# Reading an antibody interface with a nucleotidyltransferase domain protein

The starting design is an antibody Fv modelled against a polymerase beta nucleotidyltransferase domain-containing protein, where it sits across helices and neighbouring loops. Every structure and every effect on binding described here comes from computation, not experiment.

Target: MNTTKHSLKLSQKEAVVKKISSYLHGECDEITAAYLFGSFVTEDSFADIDLGIITNVEPESSLNYELNLESKLERVIKYPMDIRIINRAPLSFCQSVIRNGRIVVDRDPNMRADFEGLILKKYFDFAPFHRRYLQEVINAPI

Starting design: VH: QVQLQQSGPELVRPGVSVKISCKGSGYTFTKYNTHWVKQSHAESLEWIGVIDSRTGWTNYNQKFKDKATMTVDISSSTAYLELARLTSEDSAIYYCARKLKLSDAFAYWGQGTLVTVSS VL: DIVMTQTPKFLLVSAGDKVTITCKASQSIGNLLTWYQQKPGQSPKLLIYYASKRYTGVPDRFTGSGYGTDFTFTISTVQAEDLAVYFCQQNLELPRTFGGGTKVEIK

In silico complex, binder last:
């Protein structure tokens, strides 16, 4: 976890967003959709910039792909990146990304809408079980 | 077999516009950006810009932003480069290119389109 | 923009000689450096990417090395068919920028 905090004015943040969007559009034609999320989007200060991506190919290693892209983007934008392929990420993570994220690449709007719709449907079907489980754990005798 | 087929040579007068085509085959056109490169002489390659085949999003080298216009026609799997208000400095070979899927290198190039601007 | 300085501009060599071409970036590009070969009347052909990885079908006599700002391209034993102009290109950012090229001639 990066403990160095950065604080940028809105106009500086928008310049960084534009750099990221331009990089992904120009360099990463395998990325079909991308979301910025996390504290960079929602707060005044941030330790790193969180990016969720949907790809049109599955790399042999998602981790190696993510780390390589982080390294390339960090050299260009000069801030730490945390990049995650969300094609098959856990449901709660995907829901958080699409709910709170800012779209910066949208090459296939129909695919993205289908993905978001599926995640939201699955999340709401699962959410009653999660809430019920927590209630049962909280109320369970120890 | 990935193939980029460009339109033929152009001989034009100064001040006229020209539109070069680049037809992609052997791959899904909308999954790859198309890049354009100018070659003024044997030892001069200059990147003009890139166009996103699906969205039409573009990024131009600042040097060419008032000279070049890139477009795509998804239905024909064809990218276009239009060069405006031609001068003798625009005489060159123009290439389209496509990168490898998970790499940044241009593995596929069109055959080039020679543009000659006569005075 | 990242400026790529390529040297030498011209080499006249005999078959069997070693050819060494260098490329210097104006800022660090990591290993994001590509080498192309362009034979007379042809389009550029990809030889090496990620500074040292040979593209499919490229003979072993072509090698690349380097990291950061300084890169080297070598033809270990040049052959007659290697007569071409060779270019480096940085792959870190847009605009893509190329070296000025090295013309290799065989005597």
């Amino acid at each position: 976890m990066n403990t160095t905090k950065h604080s940028l004015k809105l106009s500086q943040k928008e310049a960084v967003v534009k750099k990221i969007s331009s990089y992904l559009h120009g360099e990463c034609d395998e990325i079909t959709a991308a979301y910025l999320f996390g504290s960079f989007v929602t707060e005044d200060s941030f330790a790193d910039i969180d990016l969720g991506i949907i790809t049109n190919v599955e790399p042999e290693s998602s981790l190696n792909y993510e780390l390589n892209l982080e390294s390339k983007l960090e050299r260009v934008i000069k801030y730490p990146m945390d990049i995650r392929i969300i094609n098959r990420a856990p449901l709660s993570f995907c829901q958080s990304v699409i709910r709170n994220g800012r779209i910066v690449v949208d090459r296939d709007p129909n695919m993205r809408a289908d993905f978001e719709g599926l995640i939201l449907k699955k999340y709401f079907d699962f959410a009653p079980f999660h809430r019920r489980y927590l209630q049962e754990v909280i109320n369970a005798p120890i | 077999q990935v193939q980029l087929q460009q339109s033929g040579p152009e001989l034009v007068r100064p001040g006229v516009s020209v539109k070069i085509s680049c037809k992609g085959s052997g791959y899904t056109f909308t999954k790859y950006n198309t890049h354009w490169v100018k070659q003024s002489h044997a030892e001069s390659l200059e990147w003009i810009g890139v166009i996103d085949s699906r969205t039409g999003w573009t990024n131009y080298n600042q040097k060419f932003k008032d000279k070049a216009t890139m477009t795509v026609d998804i239905s024909s799997s064809t990218a276009y480069l239009e060069l405006a208000r031609l001068t003798s400095e625009d005489s060159a070979i123009y290439y389209c290119a496509r990168k490898l899927k998970l790499s940044d290198a241009f593995a596929y190039w069109g055959q080039g389109t020679l543009v000659t601007v006569s005075s | 923009d990242i400026v790529m300085t390529q040297t030498p501009k011209f080499l006249l060599v005999s078959a069997g000689d070693k050819v060494t071409i260098t490329c210097k970036a104006s800022q660090s590009i990591g290993n994001l450096l590509t080498w192309y070969q362009q034979k007379p009347g042809q389009s550029p052909k990809l030889l090496i990417y990620y500074a040292s990885k040979r593209y499919t079908g490229v003979p072993d006599r072509f090698t690349g090395s380097g990291y950061g700002t300084d890169f080297t391209f070598t033809i270990s034993t040049v052959q007659a068919e290697d007569l071409a102009v060779y270019f480096c290109q940085q792959n870190l950012e847009l605009p893509r920028t190329f070296g000025g090229g090295t013309k290799v001639e065989i005597k």

H: and L: mark the binder's heavy and light chains; target residues have no prefix. Numbering is sequential along each chain.

In the heavy chain, H:W57 lies against S22, H25 and G26, while H:L102 nestles among E30, V57, P59 and Y65. Salt bridges join H:K99 to D29 and E30, H:D52 to R107, and H:R54 to D108. The light chain meets E27 through L:R96 and rests leucines on K72, R75 and V76.

Each candidate is built on and compared with the reference, the best design so far.

## Around D29 and the K72 helix

How would you characterise the effect of H:Y32S on binding?

Prediction: Unfavourable; binding suffers. Tyrosine and serine both only graze D29, so the contacts do not explain the loss. The ring may help support its own loop, CDR-H1.

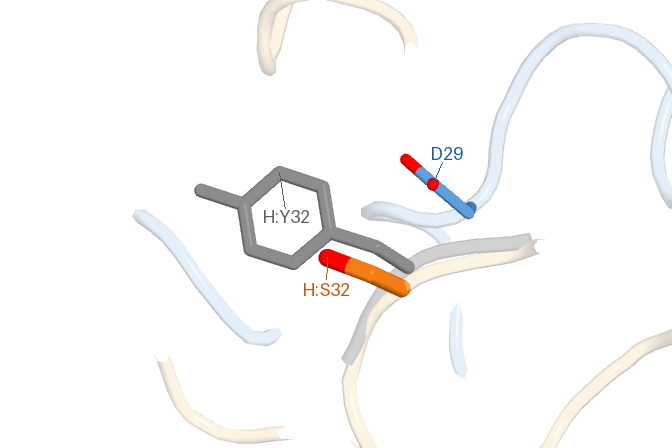
H:Y32S beside D29, with the old side chain gray, the new one orange and the target blue. Throughout, dashed lines are the polar contacts of just the one model drawn; the text counts only contacts that most of the models share.

Does L:L32D leave binding better or worse than the reference?

Prediction: Neither; binding looks about equal. This CDR-L1 position still lies against K72 and adds a salt bridge to it. Other contacts shift, including a lost hydrogen bond from L:S28 to R75, which may offset the gain. The reference stands.

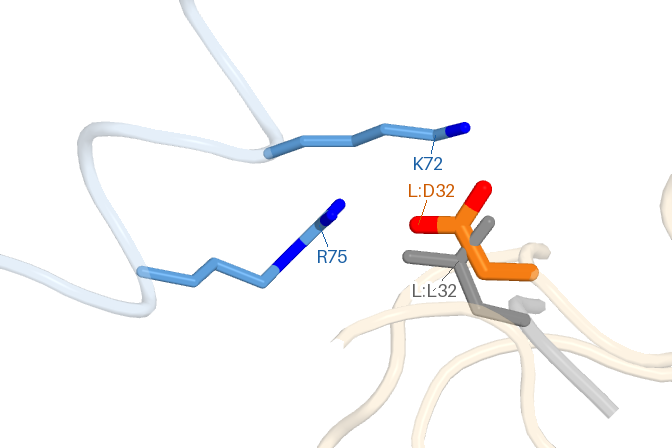
L:L32D with target K72 and R75.

Does L:L92Q enhance binding?

Prediction: Yes, it does. Leucine in CDR-L3 leans on R75 and V76. Glutamine gives up V76 but hydrogen-bonds to R75 and the K72 backbone, while its own backbone bonds to Y23. An amide seems to suit this polar surface better than a hydrocarbon. L:L92Q enters the reference.

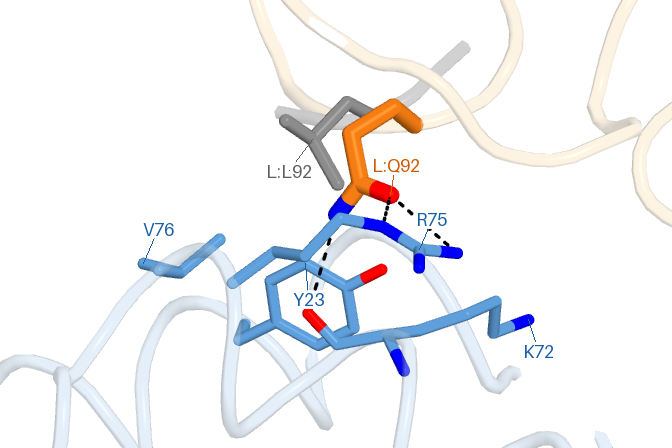
L:L92Q among target Y23, K72, R75 and V76.

Do H:Y32N, L:L32Q and L:L94F together reduce affinity?

Prediction: Yes, they reduce it. H:N32 still skims D29, and L:Q32 stays against K72. L:F94 covers G26 and E27 as leucine does, but its backbone hydrogen bond to E27 is gone. No single substitution can be blamed.

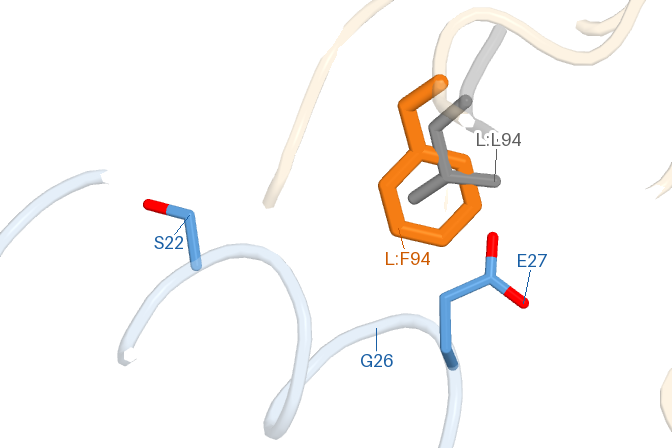
L:L94F beside target S22, G26 and E27.

Does L:L32Y help or harm binding?

Prediction: Neither, really. Tyrosine keeps the K72 contact and hydrogen-bonds to the N68 backbone, while the L:N91 backbone gains a bond to K72. New hydrogen bonds need not pay, since they replace bonds to water. The reference is unchanged.

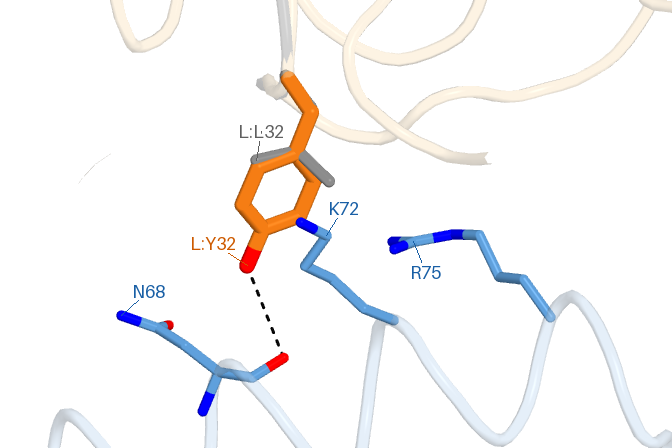
L:L32Y near target N68, K72 and R75.

Does pairing L:L32Y with L:N91S weaken or strengthen the association?

Prediction: It strengthens it, and both are carried forward. Tyrosine again reaches N68. Where L:N91 only brushes E27, L:S91 bonds through its backbone to K72. Tyrosine alone is neutral, so serine appears to make the difference in this pairing. That backbone bond also forms with L:L32Y alone, however, leaving the reason unclear.

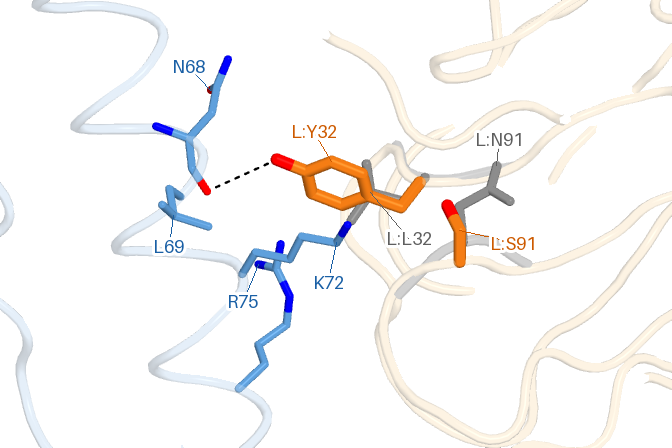
L:L32Y and L:N91S with target N68, L69, K72 and R75.

What effect do H:D104P, H:A105P and L:Y32D have on binding?

Prediction: Favourable; binding improves, and all three join the reference. In CDR-H3, H:D104 bridges to K72 but sits near the like-charged E27. Proline removes both interactions, and H:P105, like the alanine it replaces, makes no lasting target contact. L:D32 trades the N68 bond for salt bridges to K72 and R75. Relocating the negative charge may relieve repulsion, and the prolines may stiffen the loop, but their contributions cannot be separated.

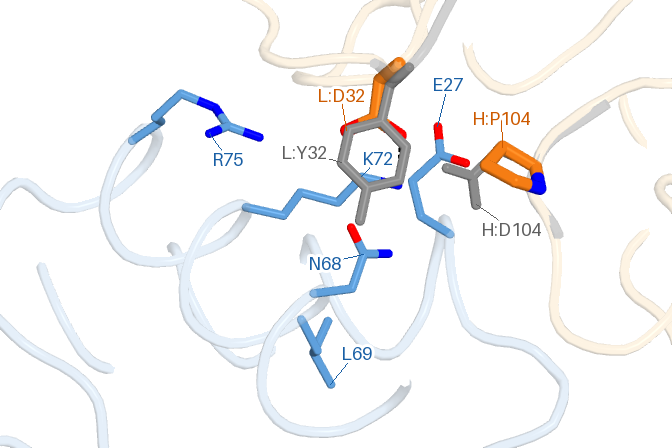
L:Y32D and H:D104P with target E27, N68, L69, K72 and R75.

Is binding better or worse with H:Y32F, L:I29A and L:G30Q?

Prediction: Worse. H:F32 remains marginal to D29, and L:A29 loses a faint touch on R75. L:Q30 hydrogen-bonds to S71 and presses against R75, which loses its salt bridge to L:D32 and hydrogen bond to L:Q92. That exchange may be costly, though the other substitutions could contribute.

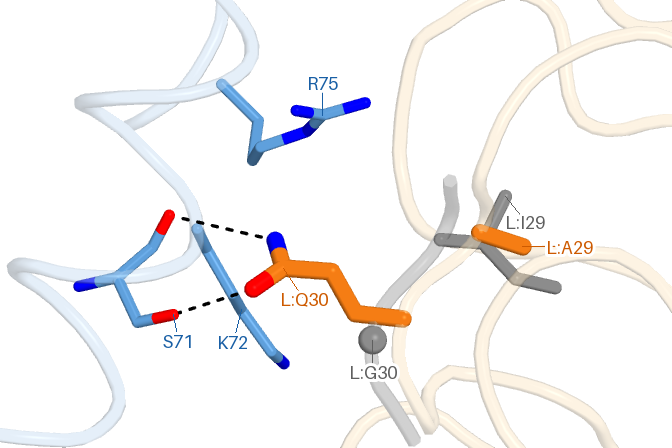
L:G30Q and L:I29A near target S71, K72 and R75.

## The heavy chain around H25 and R107

Does H:W57L enhance binding?

Prediction: No, it reduces binding. The CDR-H2 tryptophan spans S22, H25 and G26, whereas leucine reaches only H25. Neighbours pick up contacts with S22 and G26, but apparently cannot replace a broad ring lying on the helix.

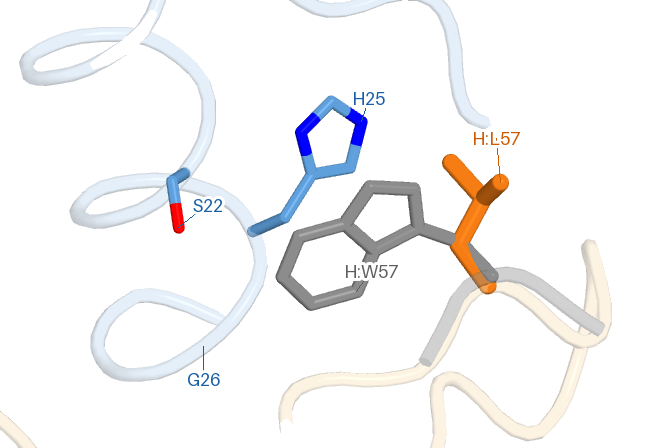
H:W57L against target S22, H25 and G26.

Do H:Y32W, H:W57N and H:L102I lower affinity?

Prediction: Yes, by a large margin. H:W32 gains packing against D29, but H:N57 scarcely reaches H25 and H:I102 loses P59. The salt bridge from H:K99 to D29 also disappears. Thinning two packing patches at once plausibly contributes.

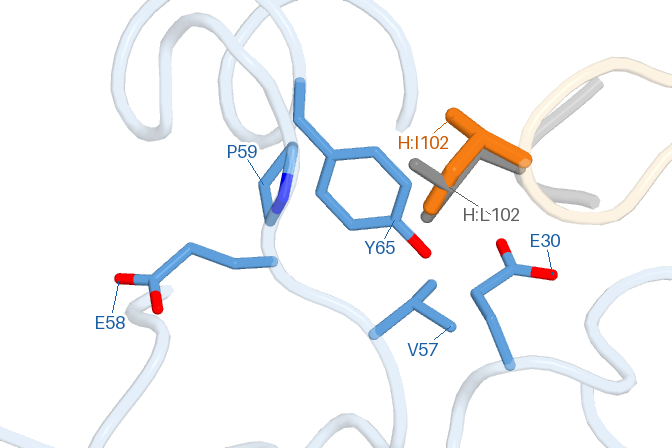
H:L102I among target E30, V57, E58, P59 and Y65.

Do H:N33S, H:D52S and L:Q92R help or harm binding?

Prediction: They harm it greatly. No reliable bound arrangement emerges, so the new contacts are unknown. In the reference, H:N33 hydrogen-bonds with H25, G26, D29 and R107, H:D52 engages H25 and R107, and L:Q92 holds K72 and R75. Serines may be too short for that network, and arginine may be repelled by the basic helix.

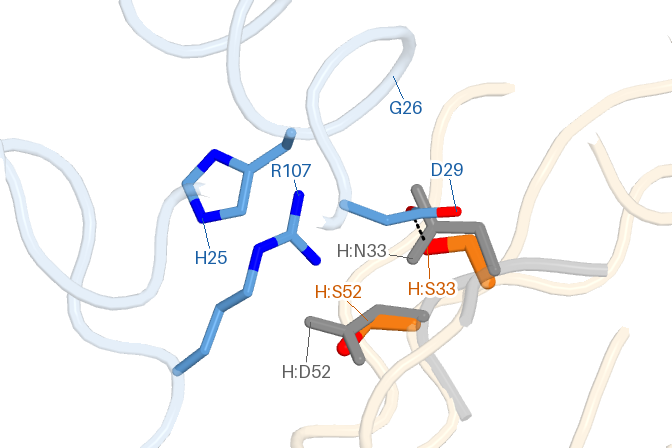
H:N33S and H:D52S with target H25, G26, D29 and R107.

Does H:T55N weaken or strengthen the association?

Prediction: It does neither, and is not kept. Threonine rests on R107, while asparagine only brushes H25, D106 and R107. This CDR-H2 packing contact seems to matter little.

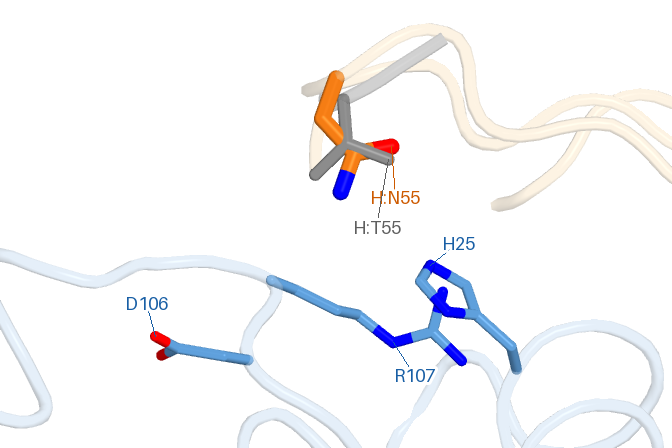
H:T55N near target H25, D106 and R107.

## Around E27 and R75

How do H:H35W and H:N59S affect binding?

Prediction: Neutral; binding is about unaltered. H:H35 hardly reaches G26, whereas tryptophan covers G26 and E27. H:S59 gives up a slight contact with S22. The effects could be small or could cancel, and neither substitution is kept.

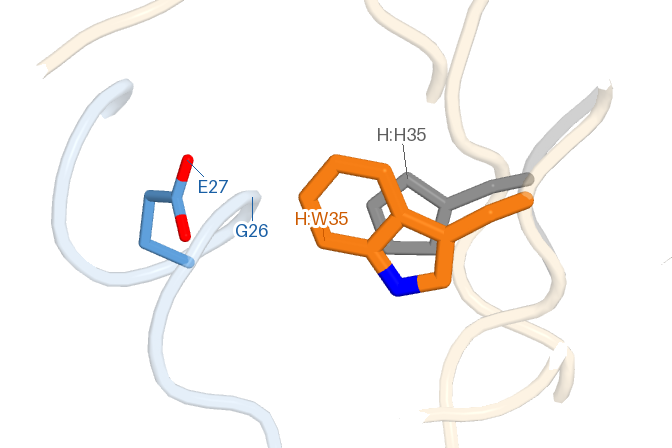
H:H35W beside target G26 and E27.

Does L:G30M leave binding better or worse?

Prediction: Worse. Glycine in CDR-L1 only grazes R75; methionine lies against both S71 and R75. As in the candidate containing L:G30Q, R75 loses its polar links to L:D32 and L:Q92. A long side chain here seems to disturb more valuable interactions.

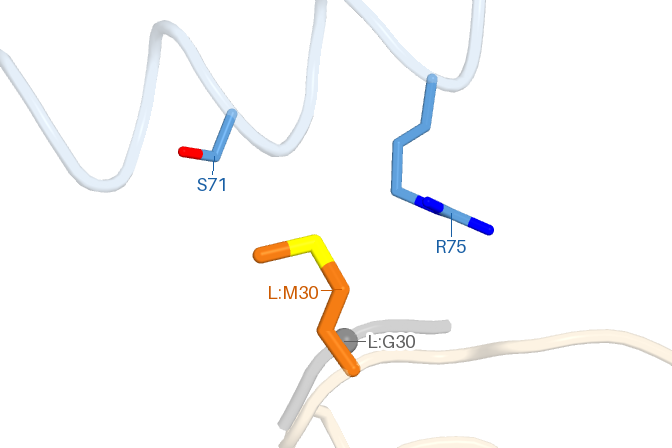
L:G30M with target S71 and R75.

Do H:W57Y, L:S91I and L:R96H enhance binding?

Prediction: No, they reduce it. H:Y57 keeps H25 and G26 and swaps packing on S22 for a hydrogen bond to its backbone. The L:I91 backbone bonds to K72, which serine only skims in the reference. L:H96 replaces the E27 salt bridge with a hydrogen bond. Losing that charge pair may matter, but it is not tested alone.

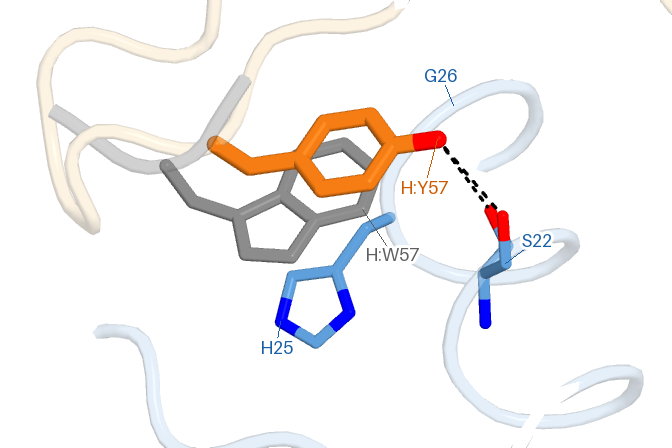
H:W57Y against target S22, H25 and G26.

## The whole interface

The best design carries H:D104P, H:A105P, L:L32D, L:N91S and L:L92Q. It is predicted to bind far better than the starting design, and its interface is modelled with confidence.

Final design: VH: QVQLQQSGPELVRPGVSVKISCKGSGYTFTKYNTHWVKQSHAESLEWIGVIDSRTGWTNYNQKFKDKATMTVDISSSTAYLELARLTSEDSAIYYCARKLKLSPPFAYWGQGTLVTVSS VL: DIVMTQTPKFLLVSAGDKVTITCKASQSIGNDLTWYQQKPGQSPKLLIYYASKRYTGVPDRFTGSGYGTDFTFTISTVQAEDLAVYFCQQSQELPRTFGGGTKVEIK

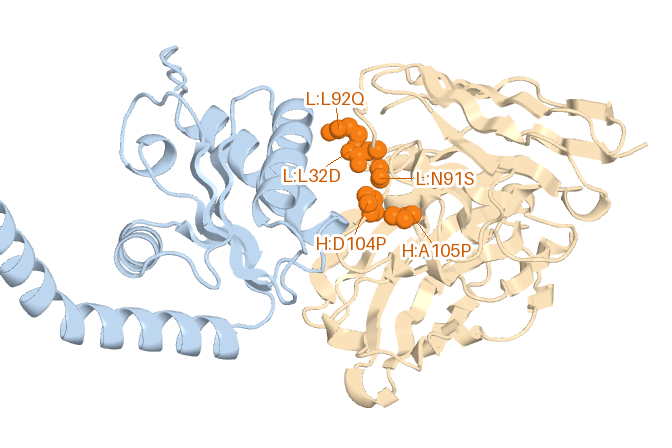
The final complex, with the target pale blue, the binder pale orange and side chains that differ from the start as orange spheres.

Along the K72 and R75 helix, the predictions favour polar partners: glutamine at L:92 and, in combination, serine at L:91, aspartate at L:32 and prolines at H:104 and H:105. They also favour tryptophan's broad ring at H:57, tyrosine at H:32 and glycine at L:30.

The preferred model retains the H:N33 hydrogen bonds, the H:L102 packing and complementary charges at H:D52, H:R54, H:K99 and L:R96, although none of these is tested individually. The predictions argue against shrinking H:57, placing long side chains at L:30, or gaining contacts at the expense of the polar links to R75.